The target is a TLP18.3/Psb32/MOLO-1 phosphatase superfamily protein.

Target sequence: MGLFDFSTGKSDDADPGATRRKPVQSPLTLIMTIRSSEDFEALNARIQEIQSAPPEQNPIWIALDKLRIVHFARFVFLENNTKLAIITTYDGSFDDYLNEFIDEIGDIFNALLEHMEGAPPLPVQRNRSQFREYVKANDLGGIEPFYSAYPSATVLDIQAALTDG

Starting nanobody, numbered sequentially along the chain: QVQLQESGGGLVQAGGSLRLSCAASGSDLNIFAMGWYRQAPGKEREFVAAIIWDGSTNYADSVKGRFTISRDNAKNTVYLQMNSLKPEDTAVYYCAVTDLGGFPRVYWGQGTQVTVSS

The predicted pose of the binder on its target:
């Protein structure tokens, strides 16, 4: 029964009636405070140039597509353009997601963080632990429930099913 | 600032071949992705092919099997080998380069004309 089954993080021990795959999807709600209105204007101009790029040239799009662990990603300015939110649902642990993303697009993180209040030392590629602590400190997580219609499916599982002839 | 130098366009008969080149130059380059787009008269610009920093490639369905994209990392140059050309390939071809050095941005070339006669 899927609708009212709230089990997460359960052991691999079998339940009566099934071998349920473990929930694999995790939320991120990262809220970064933009240092000033001048920083917002500089950041927004940069983002608009990236947004005008076709997907094959967009570094955020390319990195997320290559990672193959991110189900959804949203980037939203909040509170009269004083904050930037990165809202994702991804497979696996926080550390795996973040390290892989730094490896793929660390320079774009550097460009974003240069406008953020309380940012870690840059470049993030040489300051991974400080960057990780910054993200953990600014990740709001979420209020229960964290609902998924397919809690044990990875991006790779879904992509394989869609391309299975 | 990144400067793009496109070359290799021209007139060719159907079934022929052309090779386009686009060299990126500038200080502090960190080339993330390079690609080709084309625009025929009266049509919107369309994707042709792209290659990213790890060598992965992607092609529009209309050119798969006929066009090959490649790059020379030492020269920051992308190439488009166009074989089995058709009149429908006639367009202005634009190089696009995503550079993450300095201020991250996408640069576009001025375009080079490819004309395929029947």
């Amino acid at each position: 029964m899927g609708l009212f089954d709230f089990s997460t993080g359960k052991s691999d021990d079998a339940d009566p009636g099934a071998t349920r795959r473990k929930p694999v999807q995790s939320p991120l709600t990262l809220i970064m405070t933009i240092r000033s209105s001048e920083d917002f204007e500089a950041l927004n101009a940069r983002i608009q140039e990236i947004q005008s790029a076709p997907p094959e040239q967009n570094p955020i799009w390319i990195a997320l597509d290559k990672l193959r662990i991110v189900h959804f990603a949203r980037f939203v300015f909040l509170e009269n353009n004083t904050k930037l939110a990165i809202i994702t649902t991804y497979d696996g642990s926080f550390d795996d997601y973040l390290n892989e993303f730094i490896d793929e697009i660390g320079d774009i993180f550097n460009a974003l963080l240069e406008h953020m209040e309380g940012a870690p030392p840059l470049p993030v590629q040489r300051n991974r632990s400080q960057f990780r602590e910054y993200v953990k400190a600014n990740d709001l997580g979420g209020i229960e429930p964290f609902y998924s219609a397919y809690p044990s499916a990875t991006v790779l599982d879904i992509q394989a099913a869609l391309t299975d002839g | 600032q990144v400067q793009l130098q496109e070359s290799g366009g021209g007139l060719v008969q159907a079934g022929g071949s052309l090779r386009l080149s686009c060299a990126a130059s500038g200080s502090d380059l960190n080339i993330f992705a390079m690609g080709w787009y084309r625009q025929a008269p009266g049509k919107e610009r369309e994707f042709v092919a792209a290659i990213i920093w790890d060598g992965s490639t992607n092609y529009a369905d209309s050119v798969k099997g006929r066009f090959t994209i490649s790059r020379d990392n030492a020269k920051n140059t992308v190439y488009l080998q166009m074989n089995s050309l058709k009149p429908e390939d006639t367009a202005v071809y634009y190089c696009a380069v995503t550079d993450l050095g300095g201020f991250p941005r996408v640069y576009w070339g001025q375009g080079t004309q490819v004309t395929v006669s029947s």

All structures and outcomes here are computed predictions, not experimental measurements.

## Mutant 1: P104V

With P104V, the binder ends up with better predicted binding. The CDR3 proline rests against target R46 and I108. Valine instead meets target E49, I50 and P59, and its backbone hydrogen-bonds to E49. Replacing proline frees a backbone NH and loosens the loop's geometry, which probably helps a small hydrophobic group settle beside I50. Binder N30 loses its hydrogen bond to target D107, but the change is carried forward.

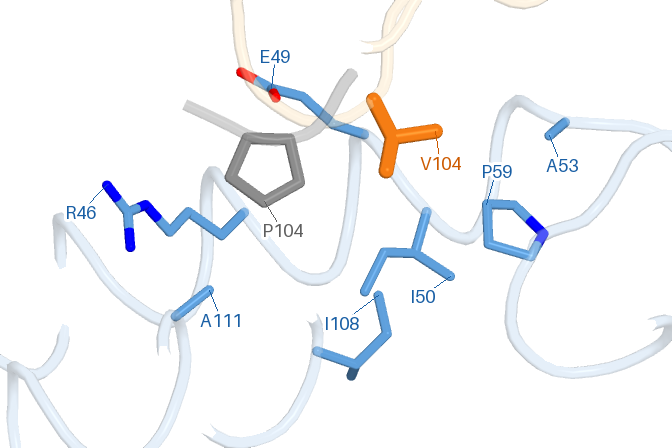
P104V near target R46, E49, I50 and P59, with the old side chain gray, the new one orange and target residues blue. The close-ups each come from a single predicted structure, whose polar contacts are dashed; the text follows the consensus of the predictions, so the two can differ.

## Mutant 2: F32P, A33V, D54E

The F32P, A33V, D54E form is predicted to grip the target far less tightly than the running best. In CDR1, F32 covers target P59 and I62, whereas proline makes no lasting contact. V33 keeps alanine's contact with target Q57 and adds I62. In CDR2, E54 turns a glancing contact with target K66 into a salt bridge, but brings its negative charge close to target E104. The pose shifts, and binder F103 leaves target I50, I108 and A111. Lost packing and charge repulsion may both contribute.

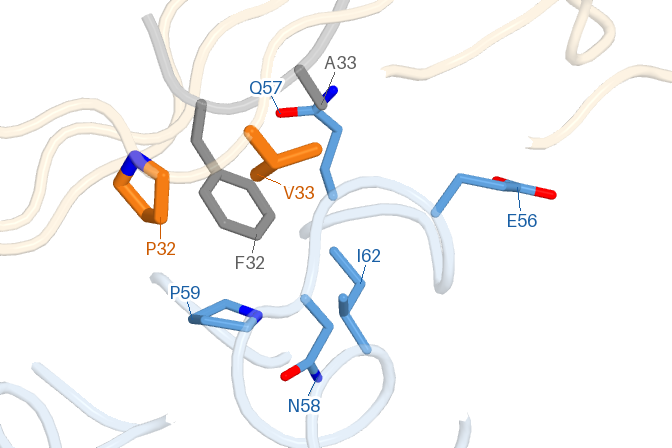
A33V and F32P beside target Q57, P59 and I62.

## Mutant 3: W53K, N58K, T98V

Together, W53K, N58K and T98V appear beneficial to predicted binding. W53 in CDR2 has no persistent partner in the running best, while lysine forms a salt bridge with target D107. Binder position 58 only grazes target E56, before and after. In CDR3, valine gives up threonine's hydrogen bonds to target Q57 and lies against Q57 and P59, while the backbones of binder A33 and G35 now bond to Q57. Those bonds may make a hydroxyl at 98 dispensable. The credit cannot be divided, and all three changes are kept.

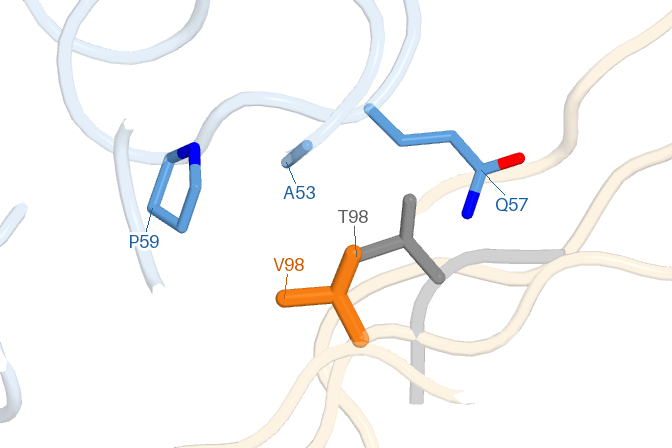
T98V next to target A53, Q57 and P59.

## Mutant 4: F32V, A33S

Relative to the running best, F32V with A33S makes the nanobody a better predicted binder. Position 32 trades the ring's contacts with target P59 and I62 for valine's contact with target D107. Serine at 33 stays against target Q57 and hydrogen-bonds to both its backbone and its side chain, a plausible benefit of adding a hydroxyl with little bulk. Binder G35 loses its bond to Q57, while binder L100 gains target I50. Both changes join the running best.

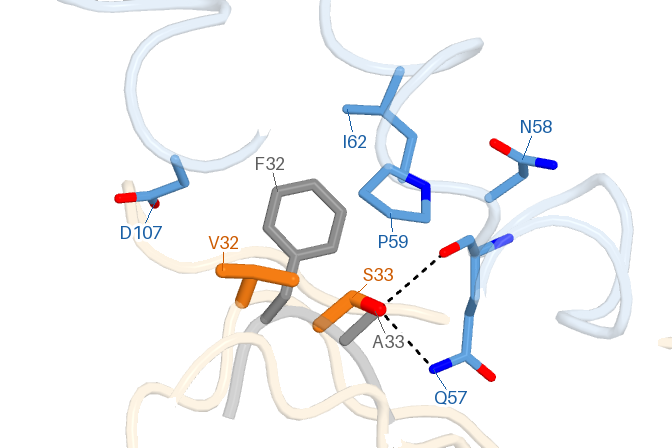
F32V and A33S among target Q57, P59, I62 and D107.

## Mutant 5: S33L, R105L

When S33L and R105L are introduced, predicted binding is greatly weakened. The complex has no reliable arrangement, so only the old contacts can guide us. Leucine cannot make serine's side-chain hydrogen bonds to target Q57, and it needs more room. In CDR3, R105 lies against target E49, and leucine removes the positive charge beside that acid. Either loss could matter.

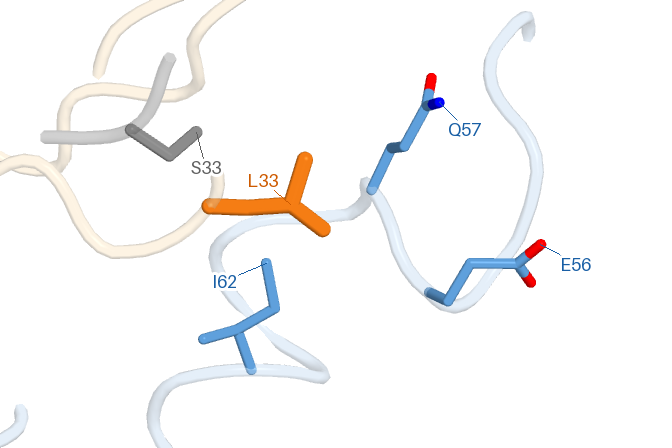
S33L near target E56, Q57 and I62.

## Mutant 6: S33D, V98L, R105I

Predicted binding after S33D, V98L and R105I is sharply reduced, and the binder cannot be placed with confidence. Aspartate would put a negative charge at target Q57, next to the acidic E56. Leucine is longer than the valine fitted against target Q57 and P59, and isoleucine removes the charge beside target E49. Crowding around Q57 is a reasonable guess, though the contacts cannot confirm it.

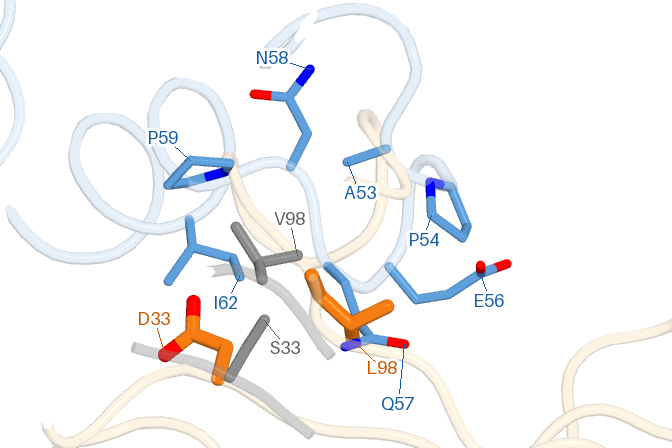
V98L and S33D, laid onto the earlier pose, around target E56, Q57 and P59.

## Mutant 7: G35K, D54N, V104I

As for G35K, D54N and V104I, the binder ends up binding far worse in the prediction, with no dependable pose. G35, at the end of CDR1, just brushes target Q57, and there may be no room for a lysine there. Asparagine cannot keep the salt bridge from binder D54 to target K66. Isoleucine enlarges the side chain that sits against target R46 and I50.

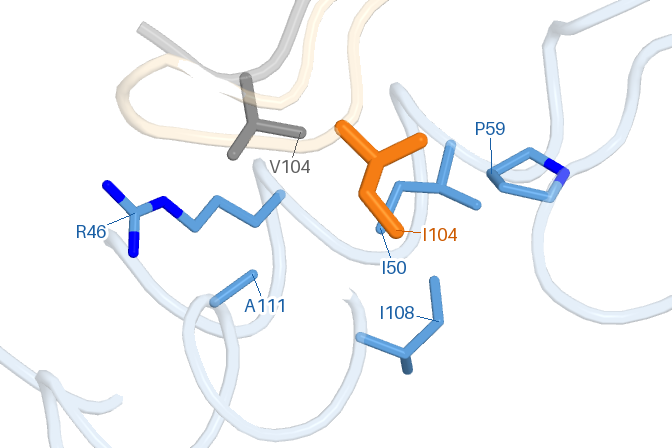
V104I, overlaid on the earlier pose, near target R46, I50 and I108.

## Mutant 8: V32K, V104I

The V32K, V104I form is expected to hold the target much less tightly. One might expect lysine to pair with target D107, which V32 touches, but it only skims target P59 and I62. I104 keeps target I50 and exchanges R46 for A111. Meanwhile, binder K53 loses its salt bridge to D107, and binder L100 loses I50. The cost may lie in disturbing these neighbours, although neither change is tested alone.

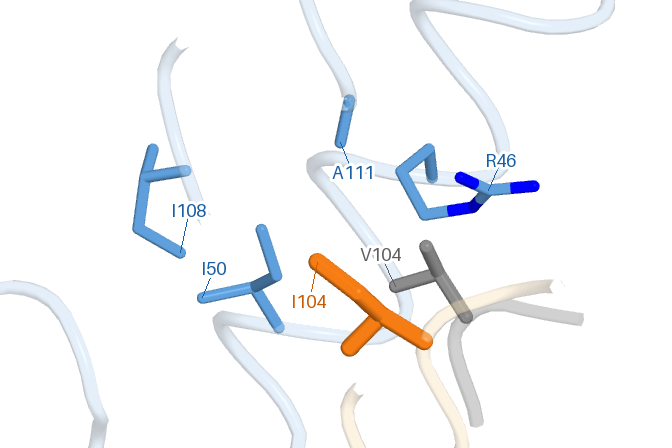
V104I among target R46, I50, I108 and A111.

## Mutant 9: S33N, V104L

S33N with V104L appears highly detrimental to modelled binding, and no trustworthy complex emerges. Asparagine can hydrogen-bond, but it is larger than the serine nestled against target Q57. Leucine branches farther from the backbone than the valine touching target R46 and I50. Both preserve the general chemistry, which suggests that size and shape matter at one or both sites.

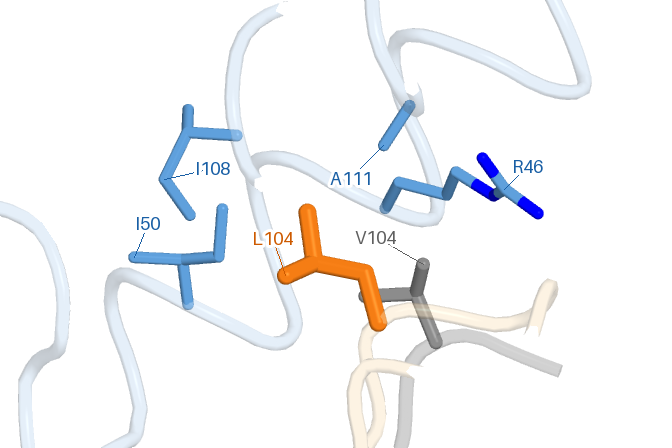
V104L beside target R46, I50, I108 and A111.

## Mutant 10: S33D, G35H, V97K

Relative to the running best, S33D, G35H and V97K make a far poorer predicted binder, whose placement is uncertain. All three positions border target Q57: S33 bonds to it, while G35 and the CDR3 residue V97 touch it lightly. Added bulk and charge probably leave that glutamine nowhere to sit.

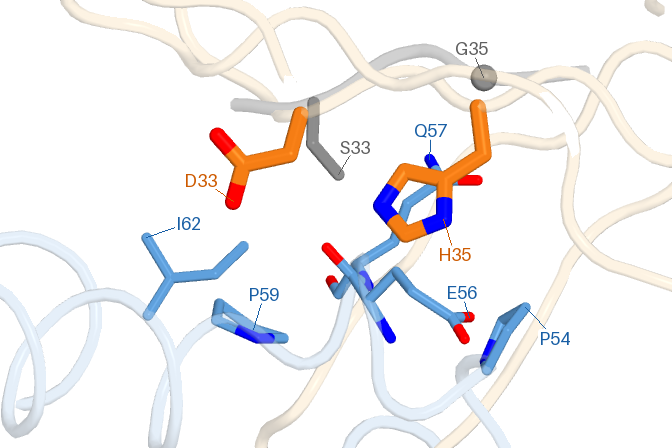
S33D and G35H, superposed on the earlier pose, near target E56, Q57 and I62.

## Mutant 11: I52F

When I52F is introduced, predicted binding is left essentially unchanged. Both side chains at this CDR2 position lie against target I62, so the site seems to accept an aliphatic or an aromatic group. Binder S33 loses its bond to the backbone of target Q57, and binder V98 loses contact with Q57, at no evident net cost. The running best keeps isoleucine.

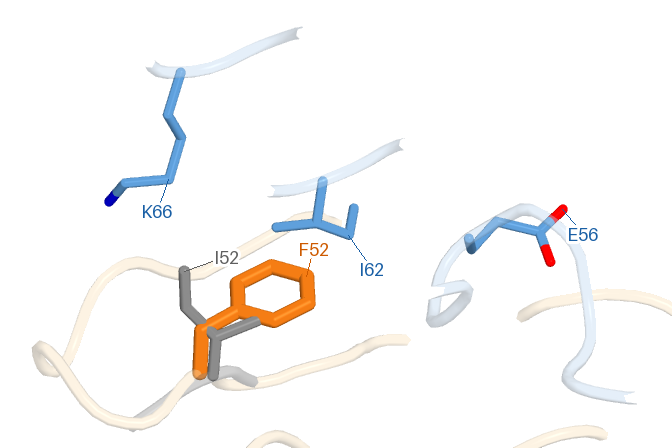
I52F near target E56, I62 and K66.

## Mutant 12: V98T, V106T

After V98T and V106T, computed binding is reduced. T98 regains its hydrogen bonds to target Q57 and still touches P59, but binder S33 loses its bond to the Q57 backbone and framework Y37 loses its own bond to Q57. In CDR3, T106 keeps target A53 and picks up Q57, giving up valine's packing and backbone bond with target E49. The salt bridge from binder K53 to target D107 also goes. The new hydrogen bonds seem to displace existing ones more than add to them.

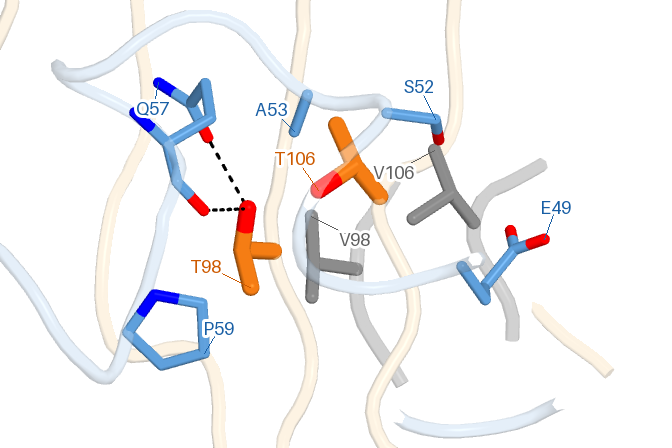
V98T and V106T alongside target E49, A53, Q57 and P59.

## Mutant 13: S33A, V98T

With S33A and V98T, the binder ends up with much worse predicted binding. Alanine loses serine's hydrogen bonds and has only faint contact with target E56, Q57 and I62. T98 again bonds to Q57, while binder Y37 and A96 lose their bonds to it, and binder K53 again parts from target D107. Both reversions to T98 thus accompany a rearrangement around Q57, and its hydroxyl seems a poor substitute for the one at 33.

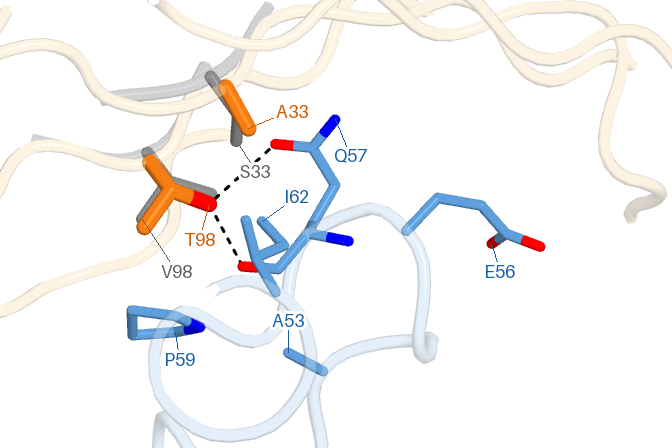
V98T and S33A around target E56, Q57, P59 and I62.

## Mutant 14: I52V, L100P, V104I

The I52V, L100P, V104I form has a far weaker predicted grip, with no well-defined binding mode. Valine shortens the side chain reaching target I62. In CDR3, L100 spans target I50, P59 and D107, and proline would cut that reach while constraining the loop. V104I again adds bulk beside target R46 and I50, but always comes with other changes, so its share is unknown.

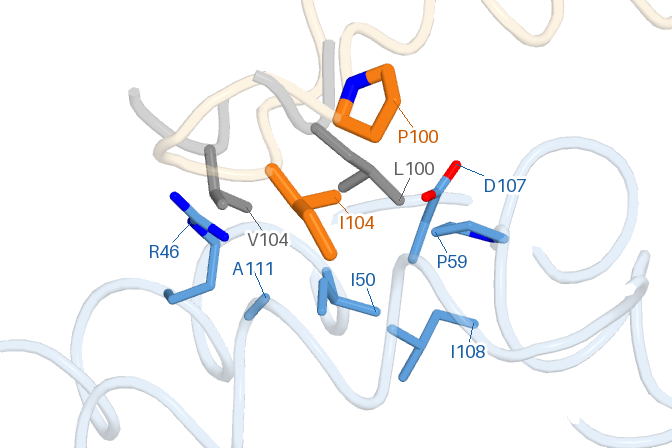
V104I and L100P near target R46, I50, P59 and D107.

## Mutant 15: S33T, D54W, R105Y

S33T, D54W and R105Y appear strongly detrimental to computed binding, leaving the pose unresolved. Threonine keeps a hydroxyl but adds a methyl group beside target Q57. Tryptophan removes the salt bridge to target K66, and tyrosine removes the positive charge next to target E49. With two charged residues replaced by large rings, threonine itself cannot be judged.

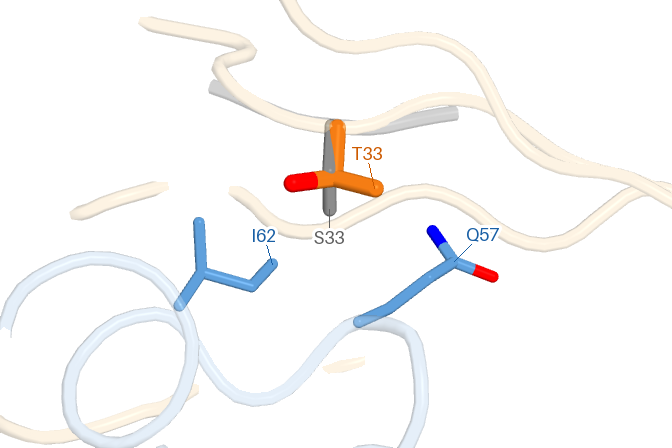
S33T, placed on the earlier pose, beside target Q57 and I62.

## What the target wants

The best design is mutant 4, which carries F32V, A33S, W53K, N58K, T98V and P104V. It is predicted to bind far better than the starting nanobody, with a confidently modelled interface.

Final sequence: QVQLQESGGGLVQAGGSLRLSCAASGSDLNIVSMGWYRQAPGKEREFVAAIIKDGSTKYADSVKGRFTISRDNAKNTVYLQMNSLKPEDTAVYYCAVVDLGGFVRVYWGQGTQVTVSS

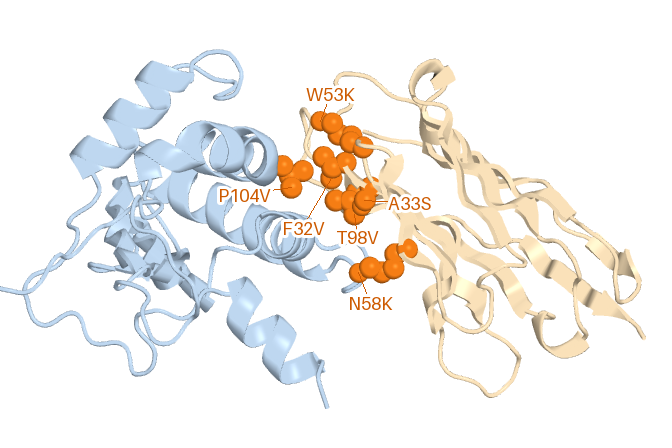
The final complex, with the target pale blue, the binder pale orange and side chains that differ from the start as orange spheres.

The predictions favor a close fit around the target loop bearing Q57. Binder S33, Y37 and the A96 backbone hydrogen-bond to that glutamine, V98 lies against it, and G35 leaves it room. Framework Y37, F47 and W108 cover the neighbouring target P54 and E56.

Against the target's helices, they favor aliphatic side chains: binder L100 and V104 at target I50, V106 at E49 and A53, and V32 at D107. Binder position 52 accepts isoleucine or phenylalanine against target I62. They also favor complementary charges, with binder K53 at target D107, D54 at K66 and R105 beside E49.

The predictions argue against bulk or charge at binder 33 and 35, a return to threonine at 98, anything larger than valine at 104, proline at 32 or 100, and removing the charges at 54 and 105. These warnings all come from combined changes, so each is less certain for a single residue.